The target is a metallohydrolase from Arcobacteraceae, possibly a single domain of it.

Target sequence: MSYTKIAFLPVDNGNMTFIKLNDVNETTILYDMYIREKATDPNDKTYDVLQYLKDNLKTDSKGRHFVDVFILSHHDDDHIRGFENYFYTGDIKDISDKCEKIYIKEIWGSSRFFKKANIFHTLQSNAKVFNTEMRRRYELHKKYDAIQEEGNRIIILGKSDDDKTDHVENIVYEIGDSIHFLNNRNLSSKIDINILGPIEQQKDEIDDLYKRKNRGSVILQLNIEQDSYINQILLTGDAGADVLQYMYNIYHLSKFKYDILLAPHHCSKYSMFNKLSDGSCEISENALELLSQAKSGAKIIASCREFGKDTPPHKEAKKEYENIVGESNFFYTLGYKKGSEPIEFELTGFGHKEIVKTTKAKITTASAISVGEARGHG

Starting minibinder: MDELEALLKEMREIREEADEFFEENIAKGEEPSEEAKETYRQFQERFNKVRDQYRELLIKLNE

In silico complex, binder last:
């Protein structure tokens, strides 16, 4: 029997998390994406994440690739890069039989994506294209009850402005809600998803663009059942320490238990340290306690590049994560096999198990694809 | 349709109670007690159960 698979793809300081459930339909979930503009260029030596999707996504009766559920954590380009080039937008009725782009049956996005127009003028092109598609699907749901058409579905996460979610209550999930209907199928026997963020917009965000960008991440606890065991995955986007402190204050700590944690914000120290006005850093005890809800044998995965710069990833955060789960249970994507493979796990009835790929002839000829040590723990 | 409307009404009523509880017991500027957090979690569980019923019925009626 095939197990549910989760993969953390090697992108730079972006994020790209792929899940293939072992339900009868092999439901696929993609949390963020990062596809370089030149992904099809044979001279590009980075891992080919577009080919990974094509190898692992289903096709419809006309051979067109699709994702069942796409979830965007927030608008930063490193979480949506390549969307315009490689994903179809528009009514599914208009898709060409020969379409080479990947289409999305159900989009999940933050209610913050409907915020005032002034916010949208600062967005990168990919985020604008994504928001246009979200608005298209949202307007269909405002106009027609119960959209059943795959490719026109949307789920809205988080509390909206006043009247924007009126008449669409069936597609709005607020913080604290859970969901087990994926692509209009009841998957309660396989997965239940706790919605922990985006947090409600706070007063101190009005004049602070940095806080607005970093507090809008879609944050999920996935509870994936196998043989009566619940594999718990915590997906954290770019959550900062202030977001984690807020979540700590409103949720029971059981909502943060994990077998696998995606380290927030590419292993940034500002997800566990508060930056003070004098430039010094002070640990957030509540944020750290939230991040410390590791189950026995838990893994922490940082979607990030090599350490050693003033920007994420930060060695201070790595040290704290290693203290939580042990050095061998902390991984970072460009360190894992020198970024030549995704970090992949099967979700079993006894926890998670690393998937080890068979060596290809090109690799077995001792061809050095990358120079320098980049090490994932495992 | 009356069944869908009843479930929506129940969801709104639970949410209204939860919001009132949140304002009185959670959003007070200091860390809430563990008892308050558990009570809020129970509101969320009640809400989710009713939403499941709503979603199942909605899917059935539109198939």
């Amino acid at each position: 029997m095939s197990y549910t698979k989760i993969a953390f793809l090697p992108v730079d300081n972006g994020n790209m998390t792929f899940i293939k459930l072992n339900d009868v339909n092999e439901t696929t979930i993609l949390y963020d994406m990062y596809i370089r503009e030149k992904a099809t260029d044979p001279n590009d030596k980075t891992y080919d994440v577009l080919q990974y999707l094509k190898d692992n996504l289903k096709t419809d009766s006309k051979g067109r690739h699709f994702v069942d559920v796409f979830i965007l954590s927030h608008h930063d380009d490193d979480h949506i890069r390549g969307f315009e080039n490689y994903f179809y937008t528009g009514d599914i009725k208009d898709i060409s039989d020969k379409c080479e782009k990947i289409y999305i049956k159900e989009i999940w996005g933050s209610s913050r994506f409907f915020k005032k127009a002034n916010i949208f003028h600062t967005l990168q092109s990919n985020a604008k294209v994504f928001n246009t598609e979200m608005r298209r699907r949202y307007e269909l749901h405002k106009k027609y009850d119960a959209i059943q058409e795959e490719g026109n579905r949307i789920i809205i996460l988080g509390k909206s402005d006043d009247d924007k979610t009126d008449h669409v209550e069936n597609i709005v999930y607020e913080i604290g809600d859970s969901i087990h209907f994926l692509n209009n199928r009841n998957l309660s026997s396989k997965i239940d998803i706790n919605i922990l963020g985006p947090i409600e917009q706070q007063k101190d965000e009005i004049d602070d663009l940095y806080k607005r960008k970093n507090r809008g991440s879609v944050i999920l606890q996935l509870n994936i059942e196998q043989d009566s065991y619940i594999n718990q995955i915590l997906l954290t986007g770019d959550a900062g320490a202030d977001v984690l402190q807020y979540m700590y204050n409103i949720y029971h700590l059981s909502k943060f238990k994990y077998d696998i944690l995606l380290a927030p914000h590419h292993c940034s120290k500002y997800s566990m340290f508060n930056k003070l006005s004098d430039g010094s850093c002070e640990i957030s005890e509540n944020a750290l306690e939230l991040l410390s809800q590791a189950k026995s044998g838990a893994k922490i995965i940082a979607s990030c590049r090599e350490f050693g710069k003033d920007t994420p990833p930060h060695k201070e955060a790595k040290k704290e994560y290693e203290n939580i789960v042990g050095e061998s249970n902390f991984f970072y994507t460009l360190g894992y096999k020198k970024g030549s493979e995704p970090i992949e796990f099967e979700l079993t009835g006894f926890g998670h198990k690393e998937i080890v790929k068979t060596t290809k002839a090109k690799i077995t000829t001792a061809s050095a694809i990358s120079v320098g040590e980049a090490r994932g723990h495992g | 349709m009356d069944e869908l409307e009843a479930l929506l009404k129940e969801m709104r009523e639970i949410r209204e109670e939860a919001d009132e509880f949140f304002e009185e017991n959670i959003a007070k500027g200091e860390e809430p007690s563990e008892e308050a957090k558990e009570t809020y979690r129970q509101f969320q569980e009640r809400f989710n159960k009713v939403r499941d019923q709503y979603r199942e019925l909605l899917i059935k009626l539109n198939e």

All structures and binding effects here are computed rather than measured, and may be mistaken.

When you put Arg51→Leu into the binder's second helix, predicted affinity for the target rises. The arginine forms a salt bridge with target Asp177, hydrogen-bonds to the Val172 backbone and rests against Tyr173. Leucine gives up the polar links, keeps Tyr173 and adds target Asn170. A compact hydrophobic side chain may suit this spot better than a charge that must shed water to fit. Leu51 is carried forward.

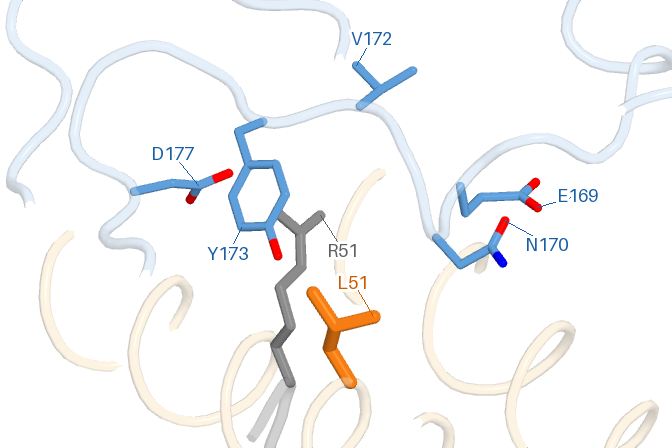
Arg51→Leu, with the old side chain in gray, the new one in orange, and target residues including Asn170, Tyr173 and Asp177 in blue. Each close-up shows one of several predicted models, with close polar atoms joined by dashes; the text counts only contacts that most of the models share.

As a result of Leu8→Trp in the first helix together with Leu51→Arg, predicted affinity is lost relative to the best design so far. Both leucines touch target Asn170, and the candidate lacking them cannot be placed reliably on the target. Restoring arginine probably contributes, which leaves the effect of the bulky tryptophan unknown. Neither substitution is kept.

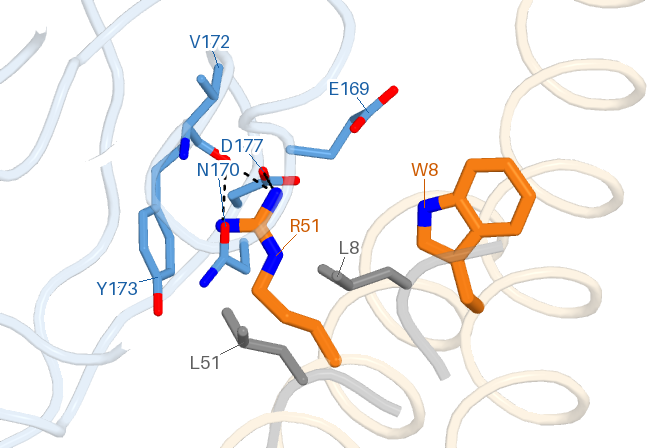
Leu51→Arg and Leu8→Trp, with target Glu169, Asn170, Tyr173 and Asp177.

After Gln44→His and Asp52→Leu, both in the second helix, the binder shows a loss in modelled affinity. Gln44 hydrogen-bonds to the target backbone at Ile175 and Gly176, and Asp52 to target His180. Histidine may lack glutamine's reach, and a leucine side chain cannot hydrogen-bond, but with no dependable model of the new complex, either could be responsible. The candidate is dropped.

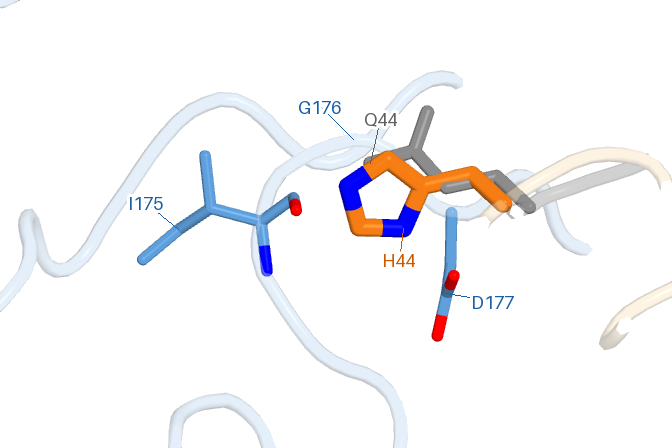
Gln44→His, with target Ile175, Gly176 and Asp177.

If the binder receives Glu31→Ala in its loop and Glu56→Gln in its second helix, it is expected to bind far less strongly. Glu31 only grazes target Asn249, while Glu56 lies against target Phe181 and hydrogen-bonds to Asn186. Glutamine could in principle do the same, so these contacts do not explain so large a loss. The candidate's placement is uncertain, and both glutamates stay.

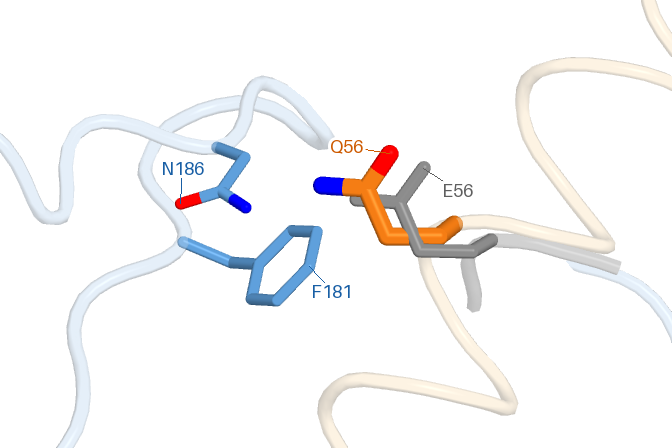
Glu56→Gln, with target Phe181 and Asn186.

Predicted engagement of the target by the candidate with Glu20→Lys and Tyr40→Trp intensifies greatly. Position 20, in the first helix, makes no lasting contact with either side chain. In the second helix, Tyr40 just brushes target Ile175, whereas tryptophan spreads across Ile175, Gly176, Ile250 and Tyr251. Binder Pro32 also comes to rest on target Asn249. The larger ring filling a hydrophobic patch is the likeliest explanation, although neither substitution is tested alone. Both join the best design so far.

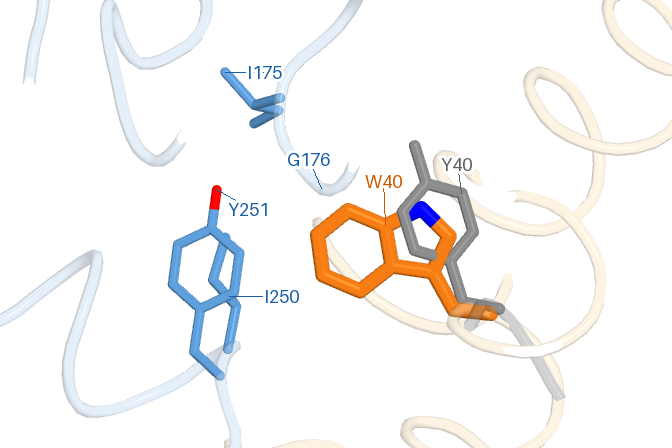
Tyr40→Trp, with target Ile175, Gly176, Ile250 and Tyr251.

When you put Arg15→His into the first helix and Lys37→Asn into the second, computed affinity falls sharply. Arg15 forms salt bridges with target Glu174 and Asp177 and hydrogen-bonds to the Val172 backbone. Lys37 lies along target Ile250 and Tyr251 and bonds to the Asn249 backbone. The shorter, largely uncharged replacements probably cannot maintain these links, though no trustworthy arrangement emerges to show it. Both are discarded.

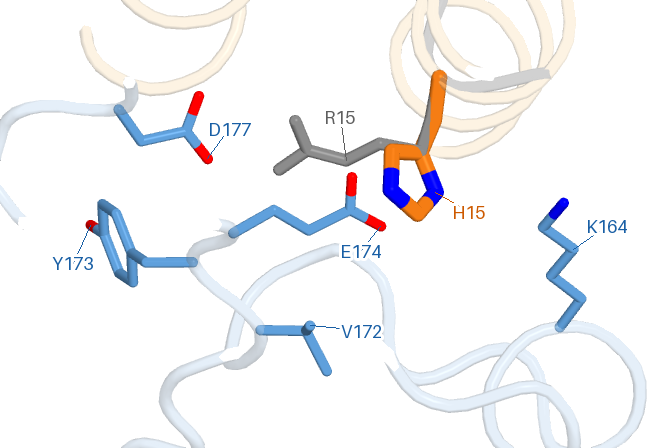
Arg15→His, with the candidate laid onto the earlier design's pose beside target Val172, Glu174 and Asp177.

As a result of Pro32→Gly in the loop and Asn48→Thr in the second helix, predicted affinity is gained. Where proline leans on target Asn249, glycine makes a backbone-to-backbone hydrogen bond with it, plausibly because removing the ring frees an amide NH and relaxes the loop. Thr48 trades asparagine's hydrogen bond to target Ser178 for simple packing.

Nearby, binder Glu31 and Lys37 gain contacts with target Tyr248, and binder Glu38 with target His252. In exchange, binder Leu8, Arg12 and Phe22 lose contacts with target Asn170, His167 and Ile175, respectively. The credit cannot be divided, and both substitutions are carried forward.

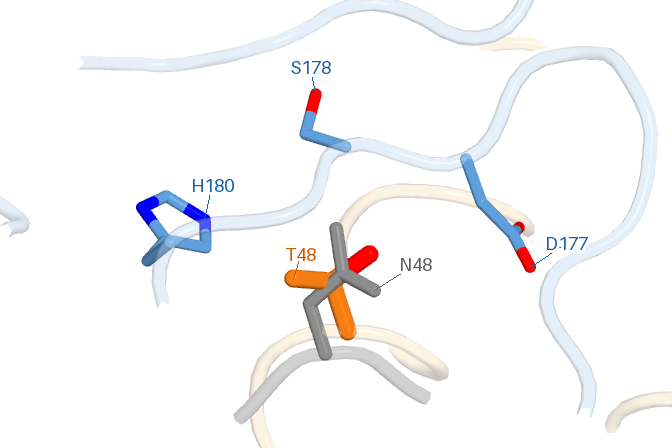
Asn48→Thr, with target Asp177, Ser178 and His180.

After Phe22→Val in the first helix and Glu31→Asp in the loop, the binder shows a large predicted loss in affinity against the best design so far. Phe22 touches target Ile250, which valine no longer reaches. Glu31 sits against target Tyr248 and Asn249, whereas aspartate only skims Asn249. Binder Ile26 also leaves Ile250, and Gly32 loses its backbone bond. Shortening both side chains seems to loosen this whole end of the interface, and neither change is kept.

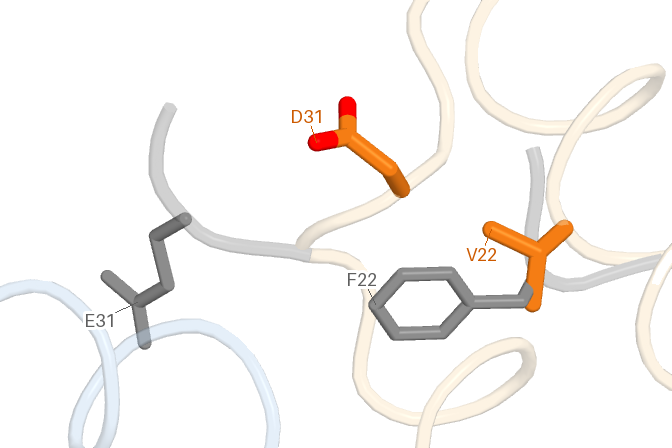
Glu31→Asp and Phe22→Val, with the old binder laid onto the new pose.

If the binder takes Ile26→Val in the first helix and Ile59→Leu in the second, it is predicted to bind about as strongly. Valine still reaches target Ile250. Leucine keeps target Phe181 but loses Asn184, while binder Thr48 gains a hydrogen bond to the backbone of target Ser178. Similar hydrophobic side chains appear interchangeable here, and the best design so far stands.

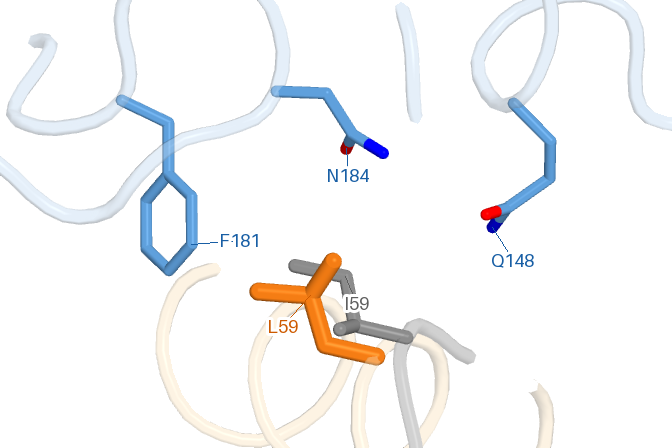
Ile59→Leu, with target Gln148, Phe181 and Asn184.

With Gly32→Ala in the loop and Phe47→Lys in the second helix, modelled engagement persists essentially unchanged. Alanine preserves the backbone bond to target Asn249, consistent with a free NH mattering more than glycine itself. Lysine replaces the ring's contact with target Asp177 by salt bridges to Glu174 and Asp177. Among other shifts, binder Arg15 and Thr48 gain hydrogen bonds to the target backbone, while binder Gln44 loses its bond to Ile175. These changes may cancel out, and the candidate is not adopted.

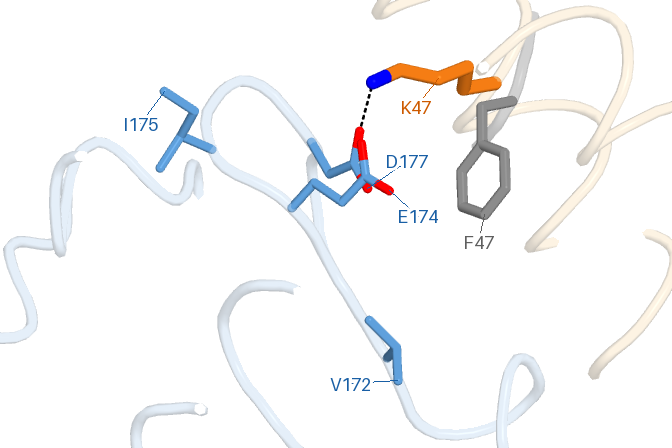
Phe47→Lys, with target Glu174, Ile175 and Asp177.

When you combine Phe47→Lys with Ile59→Leu, predicted affinity roughly holds. Lysine makes the same salt bridges, with the same exchange of hydrogen bonds, and this time leucine retains both target Phe181 and Asn184. New salt bridges need not add affinity, perhaps because stripping water from the charges costs as much as pairing them returns. Phe47 and Ile59 remain.

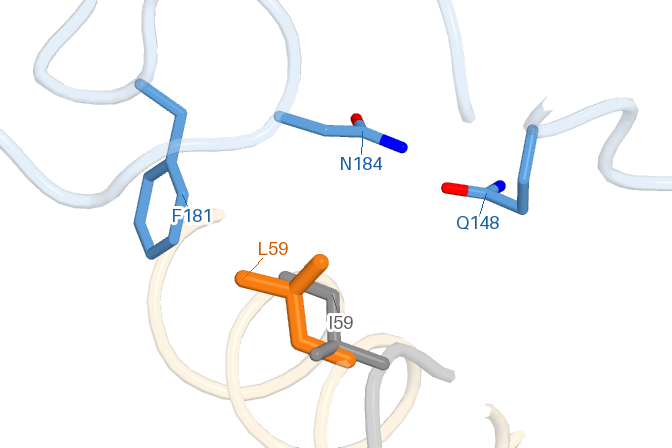
Ile59→Leu in this pairing, with target Gln148, Phe181 and Asn184.

As a result of Glu31→Pro alone, computed affinity is neither appreciably gained nor lost. Proline forfeits the backbone hydrogen bond to target Asn249 but still nestles against Tyr248 and Asn249. This suggests that packing matters more at this loop position than either that bond or the negative charge. The best design so far keeps Glu31.

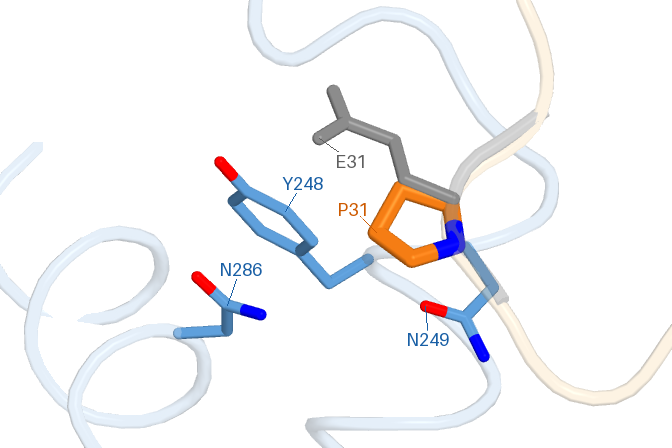
Glu31→Pro, with target Tyr248, Asn249 and Asn286.

After Leu51→Arg alone, the binder shows a steep loss in predicted affinity. Leucine lies against target Asn170 and Tyr173, and with arginine restored no reliable binding mode is found. This isolates the preference for leucine, which survives the gains made elsewhere and may again reflect the cost of burying a long, charged side chain. Leu51 stays.

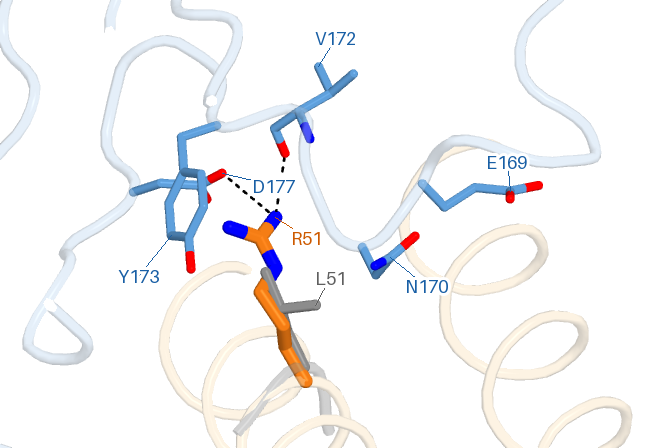
Leu51→Arg, with target Asn170, Tyr173 and Asp177.

The best design overall carries Glu20→Lys, Pro32→Gly, Tyr40→Trp, Asn48→Thr and Arg51→Leu. It is predicted to bind far better than the starting minibinder, through a confidently modelled interface.

Final sequence: MDELEALLKEMREIREEADKFFEENIAKGEEGSEEAKETWRQFQERFTKVLDQYRELLIKLNE

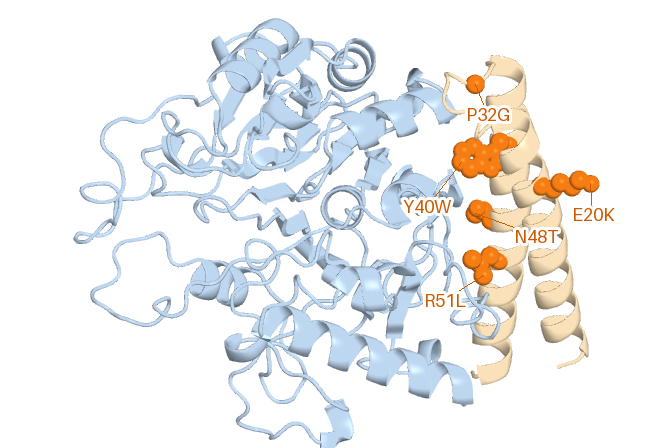
The whole final complex, with the target in pale blue, the binder in pale orange and the side chains that differ from the start as orange spheres.

For this target, the predictions favor hydrophobic anchors on the binder's second helix: leucine at 51 against target Asn170 and Tyr173, and tryptophan at 40 across target Ile175, Ile250 and Tyr251. In the loop, they favor glycine or alanine at 32, whose backbone can bond to target Asn249, and a residue at 31 that packs against target Tyr248, as glutamate and proline do. Threonine at 48 accompanies a gain, while similar hydrophobic residues at 26 and 59 and lysine at 47 are tolerated.

The predictions also favor retaining binder Arg15 by the target's acidic Glu174 and Asp177, binder Phe22 and Lys37 around target Ile250, and the binder's polar Gln44, Asp52 and Glu56. Replacing these looks risky, although that evidence comes only from paired substitutions. The clearest thing to avoid is arginine at 51, even though it can offer a salt bridge.